# A nanobody against region 4 of sigma-70

The starting design is a nanobody with no settled place on its target: the model cannot position it with confidence. That target is region 4 of the transcription factor sigma-70 from Paraburkholderia. Nothing here was measured, and all structures and binding effects are computed predictions.

Target: MGEFVQARLDDMSAVQADIVRRRFGIGVEPQTYDEIACRTGISREQVRRTEQRALEALRTSERVRAAHDYLDPEP

Starting nanobody: QVQLQESGGGLVQAGGSLRLSCAASGSTSSISGMGWYRQAPGKQRELVAAIQRDGRTAYANSVKGRFTISRDNAANTVYLQMNSLKPEDTAVYYCNVVVSVRGGDYYDYWGQGTQVTVSS

Predicted structure:
């Protein structure tokens, strides 16, 4: 499971991956949108949008994996 | 390239104060945010305080009212005034700067860390 999450982070832009790590506390304690925005100089709204795009990418990958399991259940 | 020079750590009794400094040198024209993180043994690194070029600040809840971050943009130096120190503040403190690049990307640079020890 950790390898899957790391692989998805490697596929993201560096900014997307950094925001996801910070929001979810991967390697660092979780940070708020305001903290990330203050740190990076991008707006709170842009932080939120970037996280949303990254989460949608993760959900799409999970849907593809789940669909694969469904279409090929225990042959 | 950005180089960071931290100073000001040490041993202090609970209730005491310390002031950390971190000077950035090198390619400093694109520095955006500056700040401090800390890491205690066995714990993940956590944001303590950040300050943006325009003076916006953010603080961890555990330090609000006790710590004050400031920066001198002309000297590319960030400071952390730590008052009313508690044993729980014991950690290695790391300076961090964020360099913005075109396209909305950024890079982090980290200091080597300075030990802060608060004895009870």
């Amino acid at each position: 499971m950790g390898e899957f999450v790391q692989a998805r982070l490697d596929d993201m832009s560096a900014v997307q991956a950094d925001i996801v790590r910070r929001r979810f506390g991967i390697g660092v304690e979780p940070q708020t949108y305001d903290e990330i925005a203050c740190r990076t100089g991008i707006s709170r709204e842009q932080v939120r949008r970037t996280e949303q795009r990254a989460l949608e990418a993760l959900r799409t990958s999970e849907r593809v994996r789940a669909a694969h399991d469904y279409l090929d259940p225990e042959p | 390239q950005v180089q960071l020079q931290e100073s000001g750590g040490g041993l202090v009794q609970a209730g005491g104060s310390l002031r950390l400094s971190c000077a950035a040198s090198g390619s400093t024209s694109s520095i955006s945010g500056m700040g401090w993180y800390r890491q205690a043994p066995g714990k993940q690194r956590e944001l303590v305080a950040a300050i943006q070029r325009d003076g916006r600040t953010a603080y961890a809840n555990s330090v609000k009212g006790r710590f004050t971050i400031s920066r001198d943009n002309a000297a590319n130096t960030v400071y952390l005034q730590m008052n009313s120190l508690k044993p729980e503040d014991t950690a290695v403190y790391y300076c961090n700067v964020v360099v913005s690049v075109r396209g909305g990307d950024y890079y982090d640079y980290w200091g080597q860390g300075t030990q802060v020890t608060v004895s009870s």

Numbering is sequential along each chain, with no antibody numbering scheme. Residues belong to the nanobody unless marked as the target's. Each step is compared with the current lead, the best design so far, and makes two replacements together, which limits what can be said of either alone.

## The three CDR loops

Step 1. What do V98I and Y106N, both in CDR3, do?

Prediction: Computed binding goes down. One side chain grows and the other loses its ring, but neither design has a reliable pose to explain the drop.

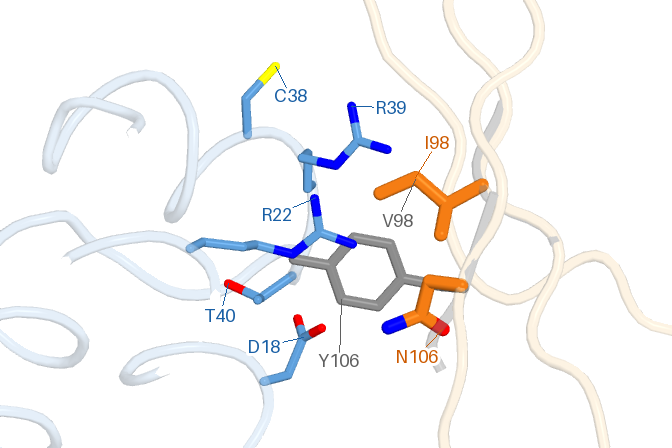
Y106N and V98I near target D18, R22 and R39, overlaid with old side chains gray, new ones orange and target residues blue. Dashes in these pictures mark polar contacts in a single prediction; the text follows the consensus of the predictions, so the two can differ.

Step 2. How does A50I in CDR2 fare with Y106F?

Prediction: The modelled interface deteriorates. The pair adds bulk and removes a hydroxyl, and the nanobody's position stays uncertain.

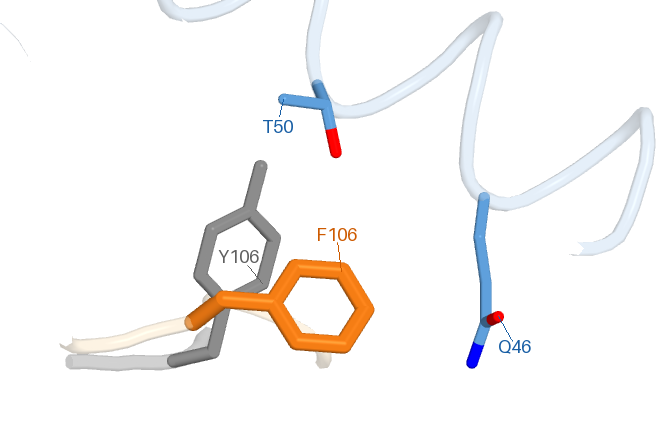
Y106F near target Q46 and T50, with the old binder laid onto the new pose.

Step 3. What follows from R56V in CDR2 with V98I?

Prediction: Computed binding falls. Both new side chains are branched and hydrophobic, but there are no dependable contacts to interpret.

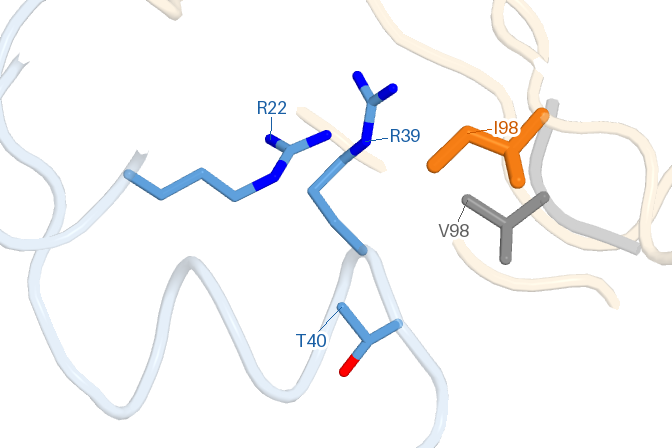
V98I near target R22, R39 and T40.

Step 4. What about S32N in CDR1 with V98E?

Prediction: Down goes computed binding. Adding an amide and a negative charge leaves the placement unresolved, so the cause is unclear.

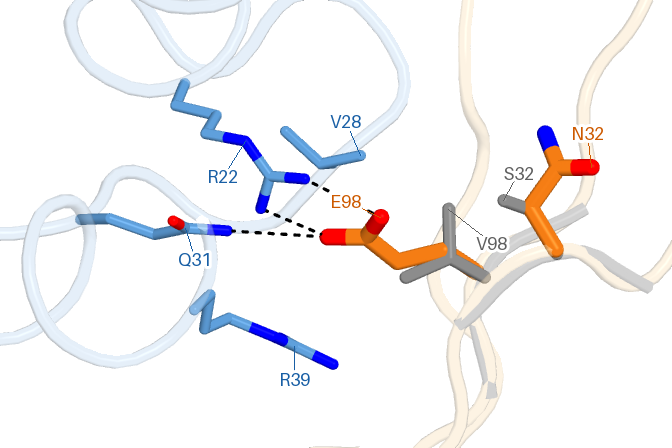
V98E and S32N, overlaid near target R22, V28, Q31 and R39.

Step 5. How do S100F and D108E affect CDR3?

Prediction: Computed binding holds about level. Position 100 gains a ring and 108 keeps its charge, still without a trustworthy pose.

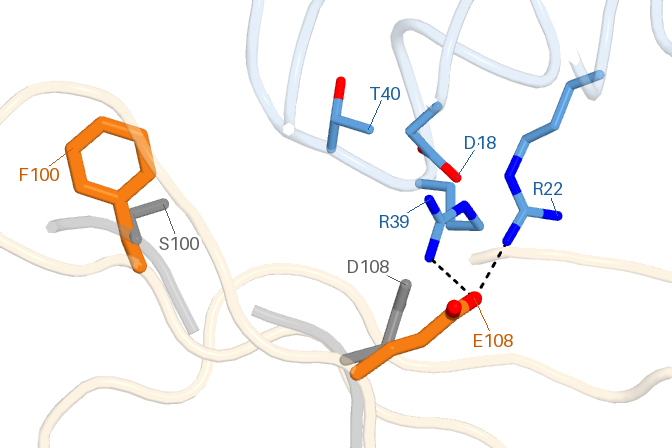
D108E and S100F near target D18, R22, R39 and T40.

Step 6. What happens with G33Q in CDR1 and V98F?

Prediction: The modelled interface deteriorates. Both residues grow considerably, though crowding cannot be judged without a firm placement.

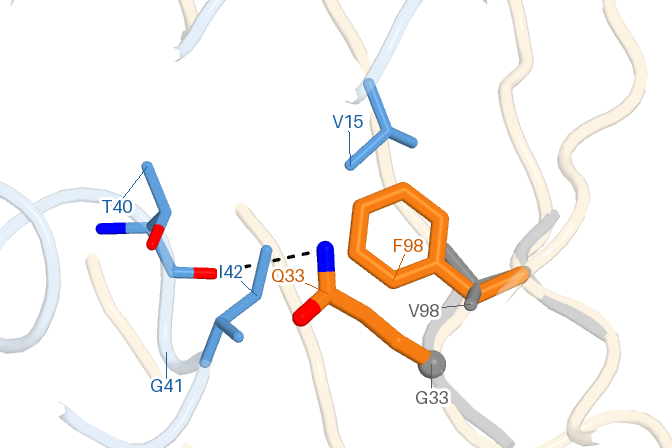
V98F and G33Q, overlaid near target V15, T40 and I42.

Step 7. And N96S with Y106H, both in CDR3?

Prediction: Computed binding is essentially unchanged. Both side chains shrink and remain polar, and the pose is still uncertain. The starting design remains the current lead.

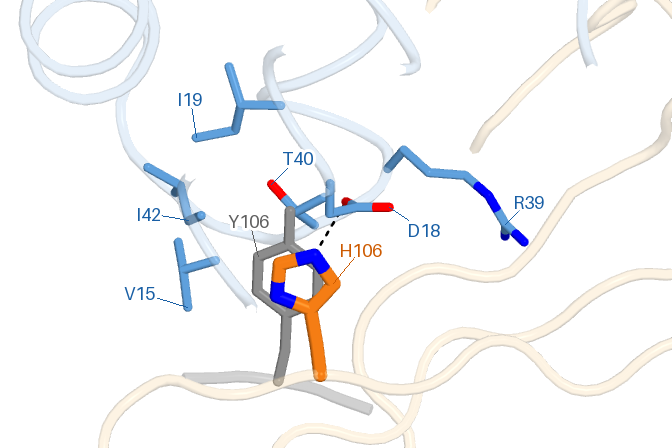
Y106H near target V15, D18, I19 and T40.

## CDR2 and the middle of CDR3

Step 8. What comes of R56M in CDR2 and R102S in CDR3?

Prediction: Computed binding goes up, and both replacements are carried forward. A credible pose now appears, with M56 resting against target C38, a reasonable partner for a nonpolar side chain. S102 makes no lasting contact. Shedding two positive charges might ease the approach to a site containing target R22 and R39, but neither replacement can be credited alone.

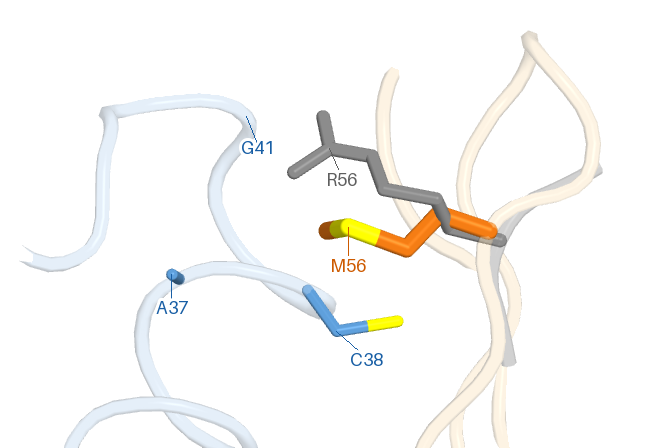
R56M near target A37, C38 and G41.

## The face around target D18, R22 and R39

Step 9. What do two lysines in CDR3, Y106K and D108K, do?

Prediction: Computed binding goes down sharply, and the pose becomes unreliable. In the current lead, Y106 lies against target V15, D18 and T40 and hydrogen-bonds to that aspartate. D108, although near the like-charged target D18, forms salt bridges with target R22 and R39. Losing the ring and reversing the charge beside two arginines could both be costly.

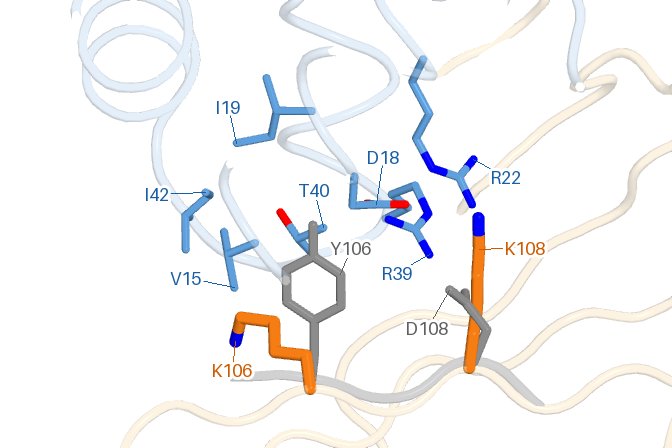
Y106K and D108K laid onto the earlier pose, near target V15, D18, R22 and R39.

Step 10. How does Q52V in CDR2 combine with Y106A?

Prediction: The modelled interface deteriorates badly, leaving no clear placement. Q52 had hydrogen-bonded to the backbone of target C38, which a valine side chain cannot do. Alanine at 106 can supply neither tyrosine's broad surface nor its hydrogen bond.

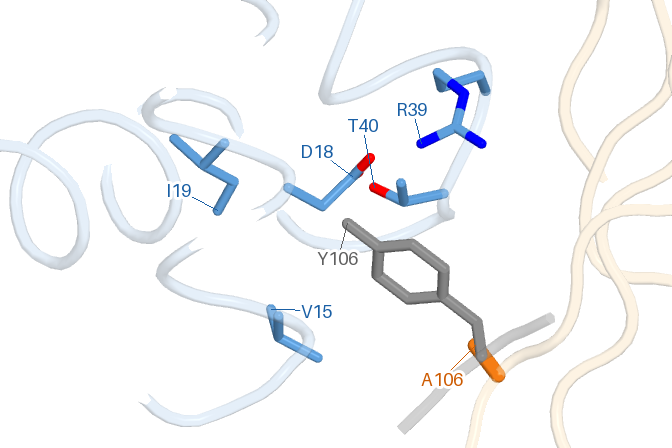
Y106A laid onto the earlier pose, near target V15, D18 and T40.

Step 11. What is the effect of A50T with V98M?

Prediction: Computed binding drops steeply, and the model can no longer place the nanobody securely. A50 and V98 both sit against target R39 in the current lead. Larger neighbours may leave that arginine too little room.

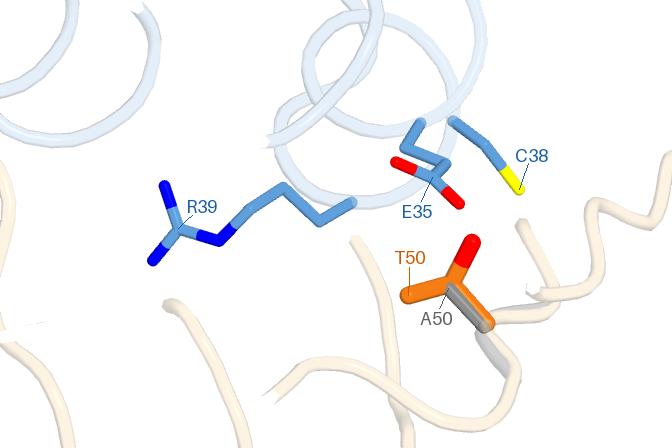
A50T laid onto the earlier pose, near target E35, C38 and R39.

Step 12. What if a methyl group is added by G33A and removed by A50G?

Prediction: A large fall in computed binding follows, with no firm pose. G33 had made a backbone-to-backbone hydrogen bond with target R39, a close approach that may suit a residue without a side chain. Glycine at 50 also lacks the methyl that touched this arginine.

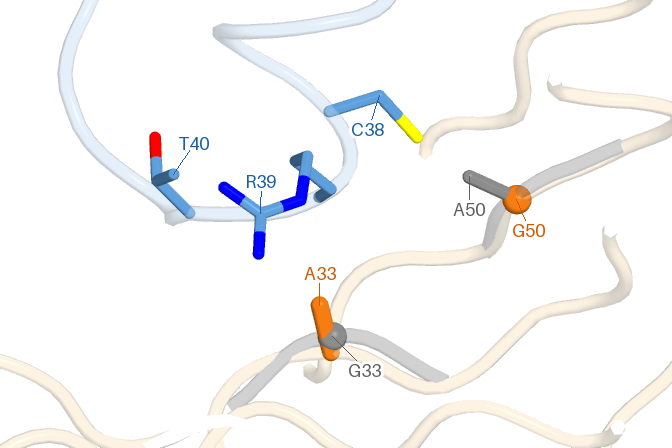
G33A and A50G laid onto the earlier pose, near target C38, R39 and T40.

Step 13. How do the aromatic replacements V98Y and Y106F fare?

Prediction: The modelled interface deteriorates greatly and the pose is in doubt. Tyrosine may be too big for valine's place beside target R39. Phenylalanine keeps a ring at 106 but has no hydroxyl to offer target D18.

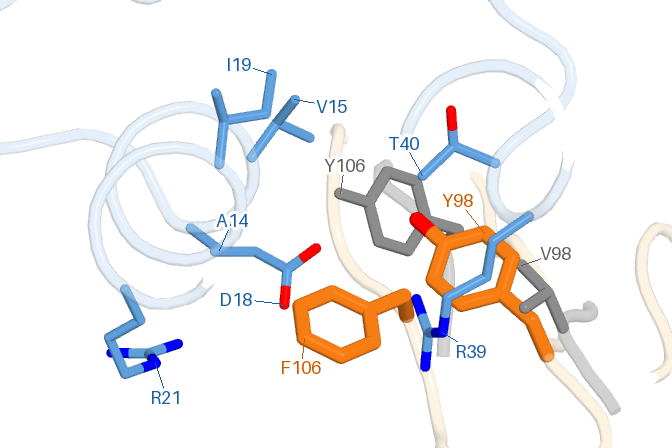
Y106F and V98Y near target V15, D18, R39 and T40.

Step 14. What results from A50Y and Y106R?

Prediction: Computed binding goes far down, without a dependable pose. Arginine could in principle pair with target D18, but it replaces a ring that also covered target V15 and T40. Meanwhile, tyrosine at 50 may crowd target R39.

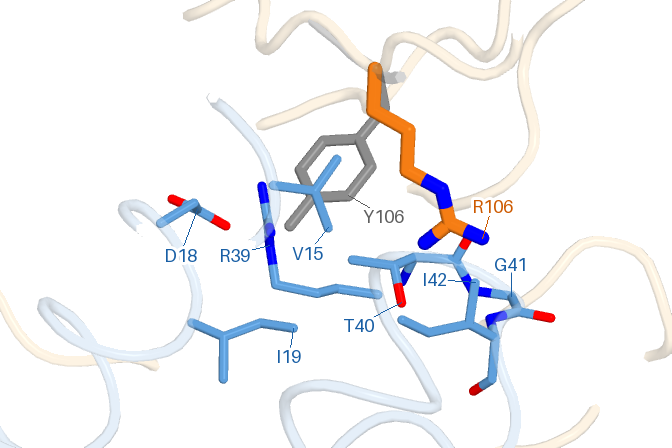
Y106R laid onto the earlier pose, near target V15, D18 and T40.

Step 15. What about G33A with M56V?

Prediction: Computed binding falls heavily, and the placement becomes uncertain. Alanine may disturb the backbone bond to target R39, while valine may be too short to reach target C38 as methionine did.

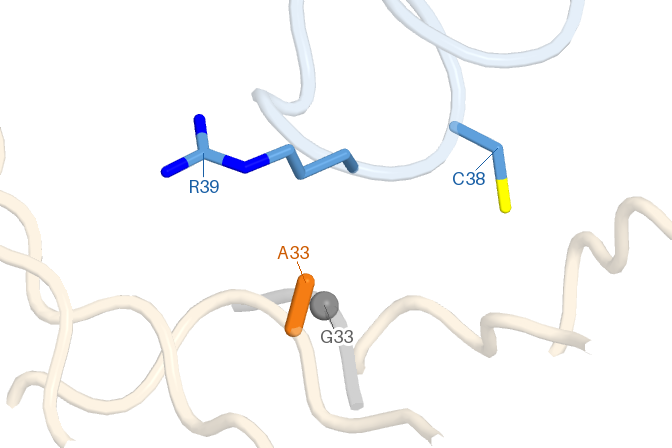
G33A near target C38 and R39.

Step 16. And G33A with Y107L in CDR3?

Prediction: The modelled interface deteriorates severely, with no reliable pose. Y107 had no persistent contact with the target, so suspicion falls on G33A, now part of three large losses. It is never tested alone, however, and Y107 could support the loop's shape.

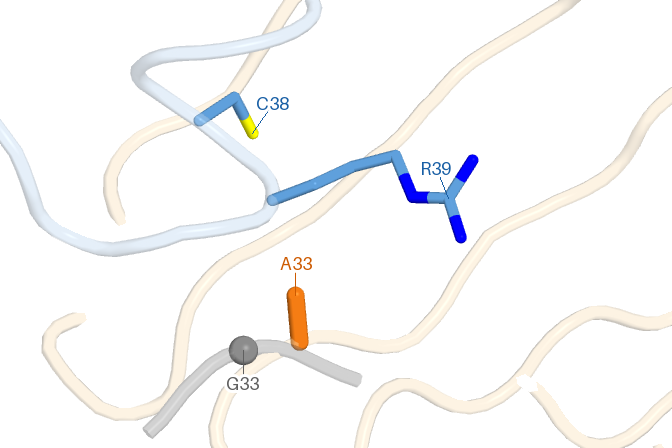
G33A beside target C38 and R39.

## The edge along target C38 and T40

Step 17. What happens with M56R in CDR2 and S100I in CDR3?

Prediction: Computed binding goes up greatly, and this pair enters the current lead. The restored R56 lies against target C38 as methionine did, presumably using its long hydrocarbon stem. I100, like the serine before it, only grazes target T40. These contacts do not explain so large a gain, though they show that the pose does not require methionine at 56.

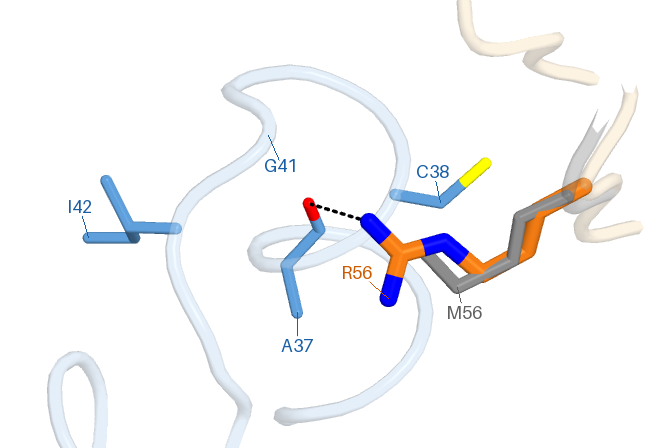
M56R near target A37, C38, G41 and I42.

Step 18. How does A50D fare with I100T?

Prediction: The modelled interface deteriorates sharply. D50 keeps alanine's contact with target R39 and adds salt bridges to target R22 and R39, but the nanobody adopts a different pose. T100 loses the light touch on target T40. The new charge pairs may come at the expense of a better overall fit.

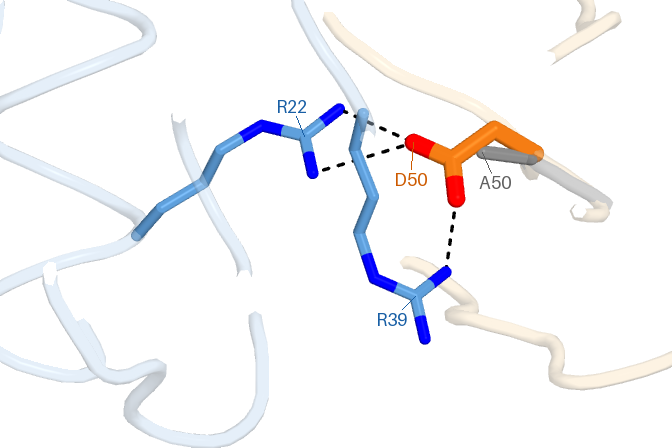
A50D near target R22 and R39, with the old binder laid onto the new pose.

Step 19. What do I100R and G103R do in CDR3?

Prediction: Computed binding goes down. Where isoleucine brushed target T40, R100 hydrogen-bonds to its backbone, while position 103 has no stable contact before or after. Added positive charge or lost glycine flexibility might outweigh the new bond.

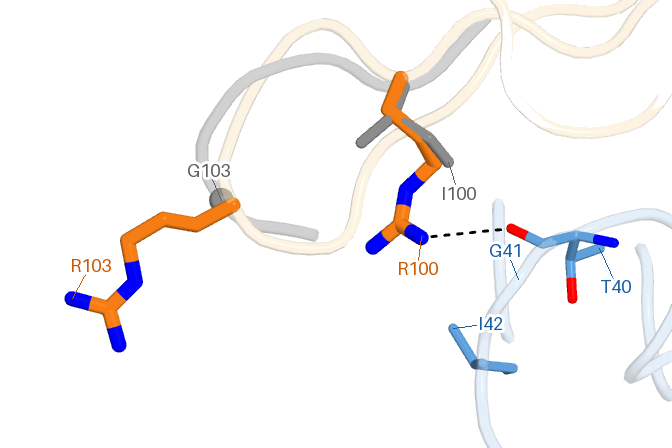
I100R and G103R near target T40, G41 and I42.

## What this target wants

The best design comes from step 17 and differs from the start only by S100I and R102S. Its computed binding is far higher, and its interface is predicted with moderate confidence.

Final nanobody: QVQLQESGGGLVQAGGSLRLSCAASGSTSSISGMGWYRQAPGKQRELVAAIQRDGRTAYANSVKGRFTISRDNAANTVYLQMNSLKPEDTAVYYCNVVVIVSGGDYYDYWGQGTQVTVSS

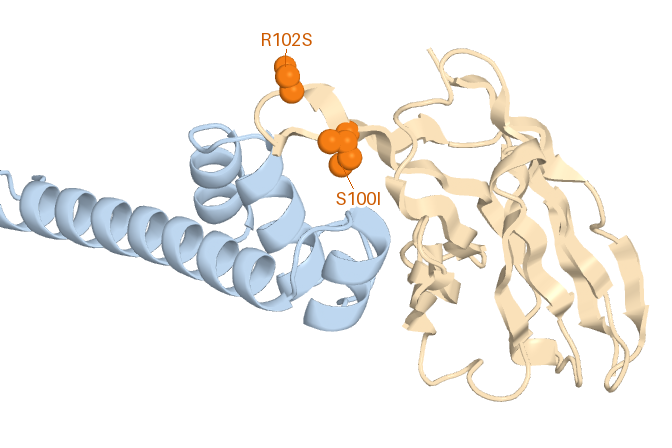
The final complex, with the target pale blue, the nanobody pale orange and side chains that differ from the start as orange spheres.

The predictions favor a close fit around target R39: glycine at 33 for the backbone bond, small nonpolar A50 and V98 alongside, and an acidic side chain at 108 bridging target R22 and R39. They also favor tyrosine at 106, covering target V15 and T40 and bonding to target D18, with D105 also touching target V15. Near target C38, they favor a hydrogen-bonding Q52 and a long side chain at 56. The preferred I100 and S102 contribute little direct contact.

Other modelled contacts offer less guidance. S32 bonds to the backbone of target T40, and A58 meets target E35 and C38. In the unaltered framework, Y37 hydrogen-bonds to target R22 and R39, residues 44 to 46 engage the target's G25 to E29 loop, and L47 rests on target Q31 and E35.

With the caution that every replacement had a partner, the predictions argue against enlarging 33, 50 or 98, giving up the tyrosine at 106, or adding positive charge to CDR3. They favor preserving the overall fit above gaining an extra salt bridge or hydrogen bond.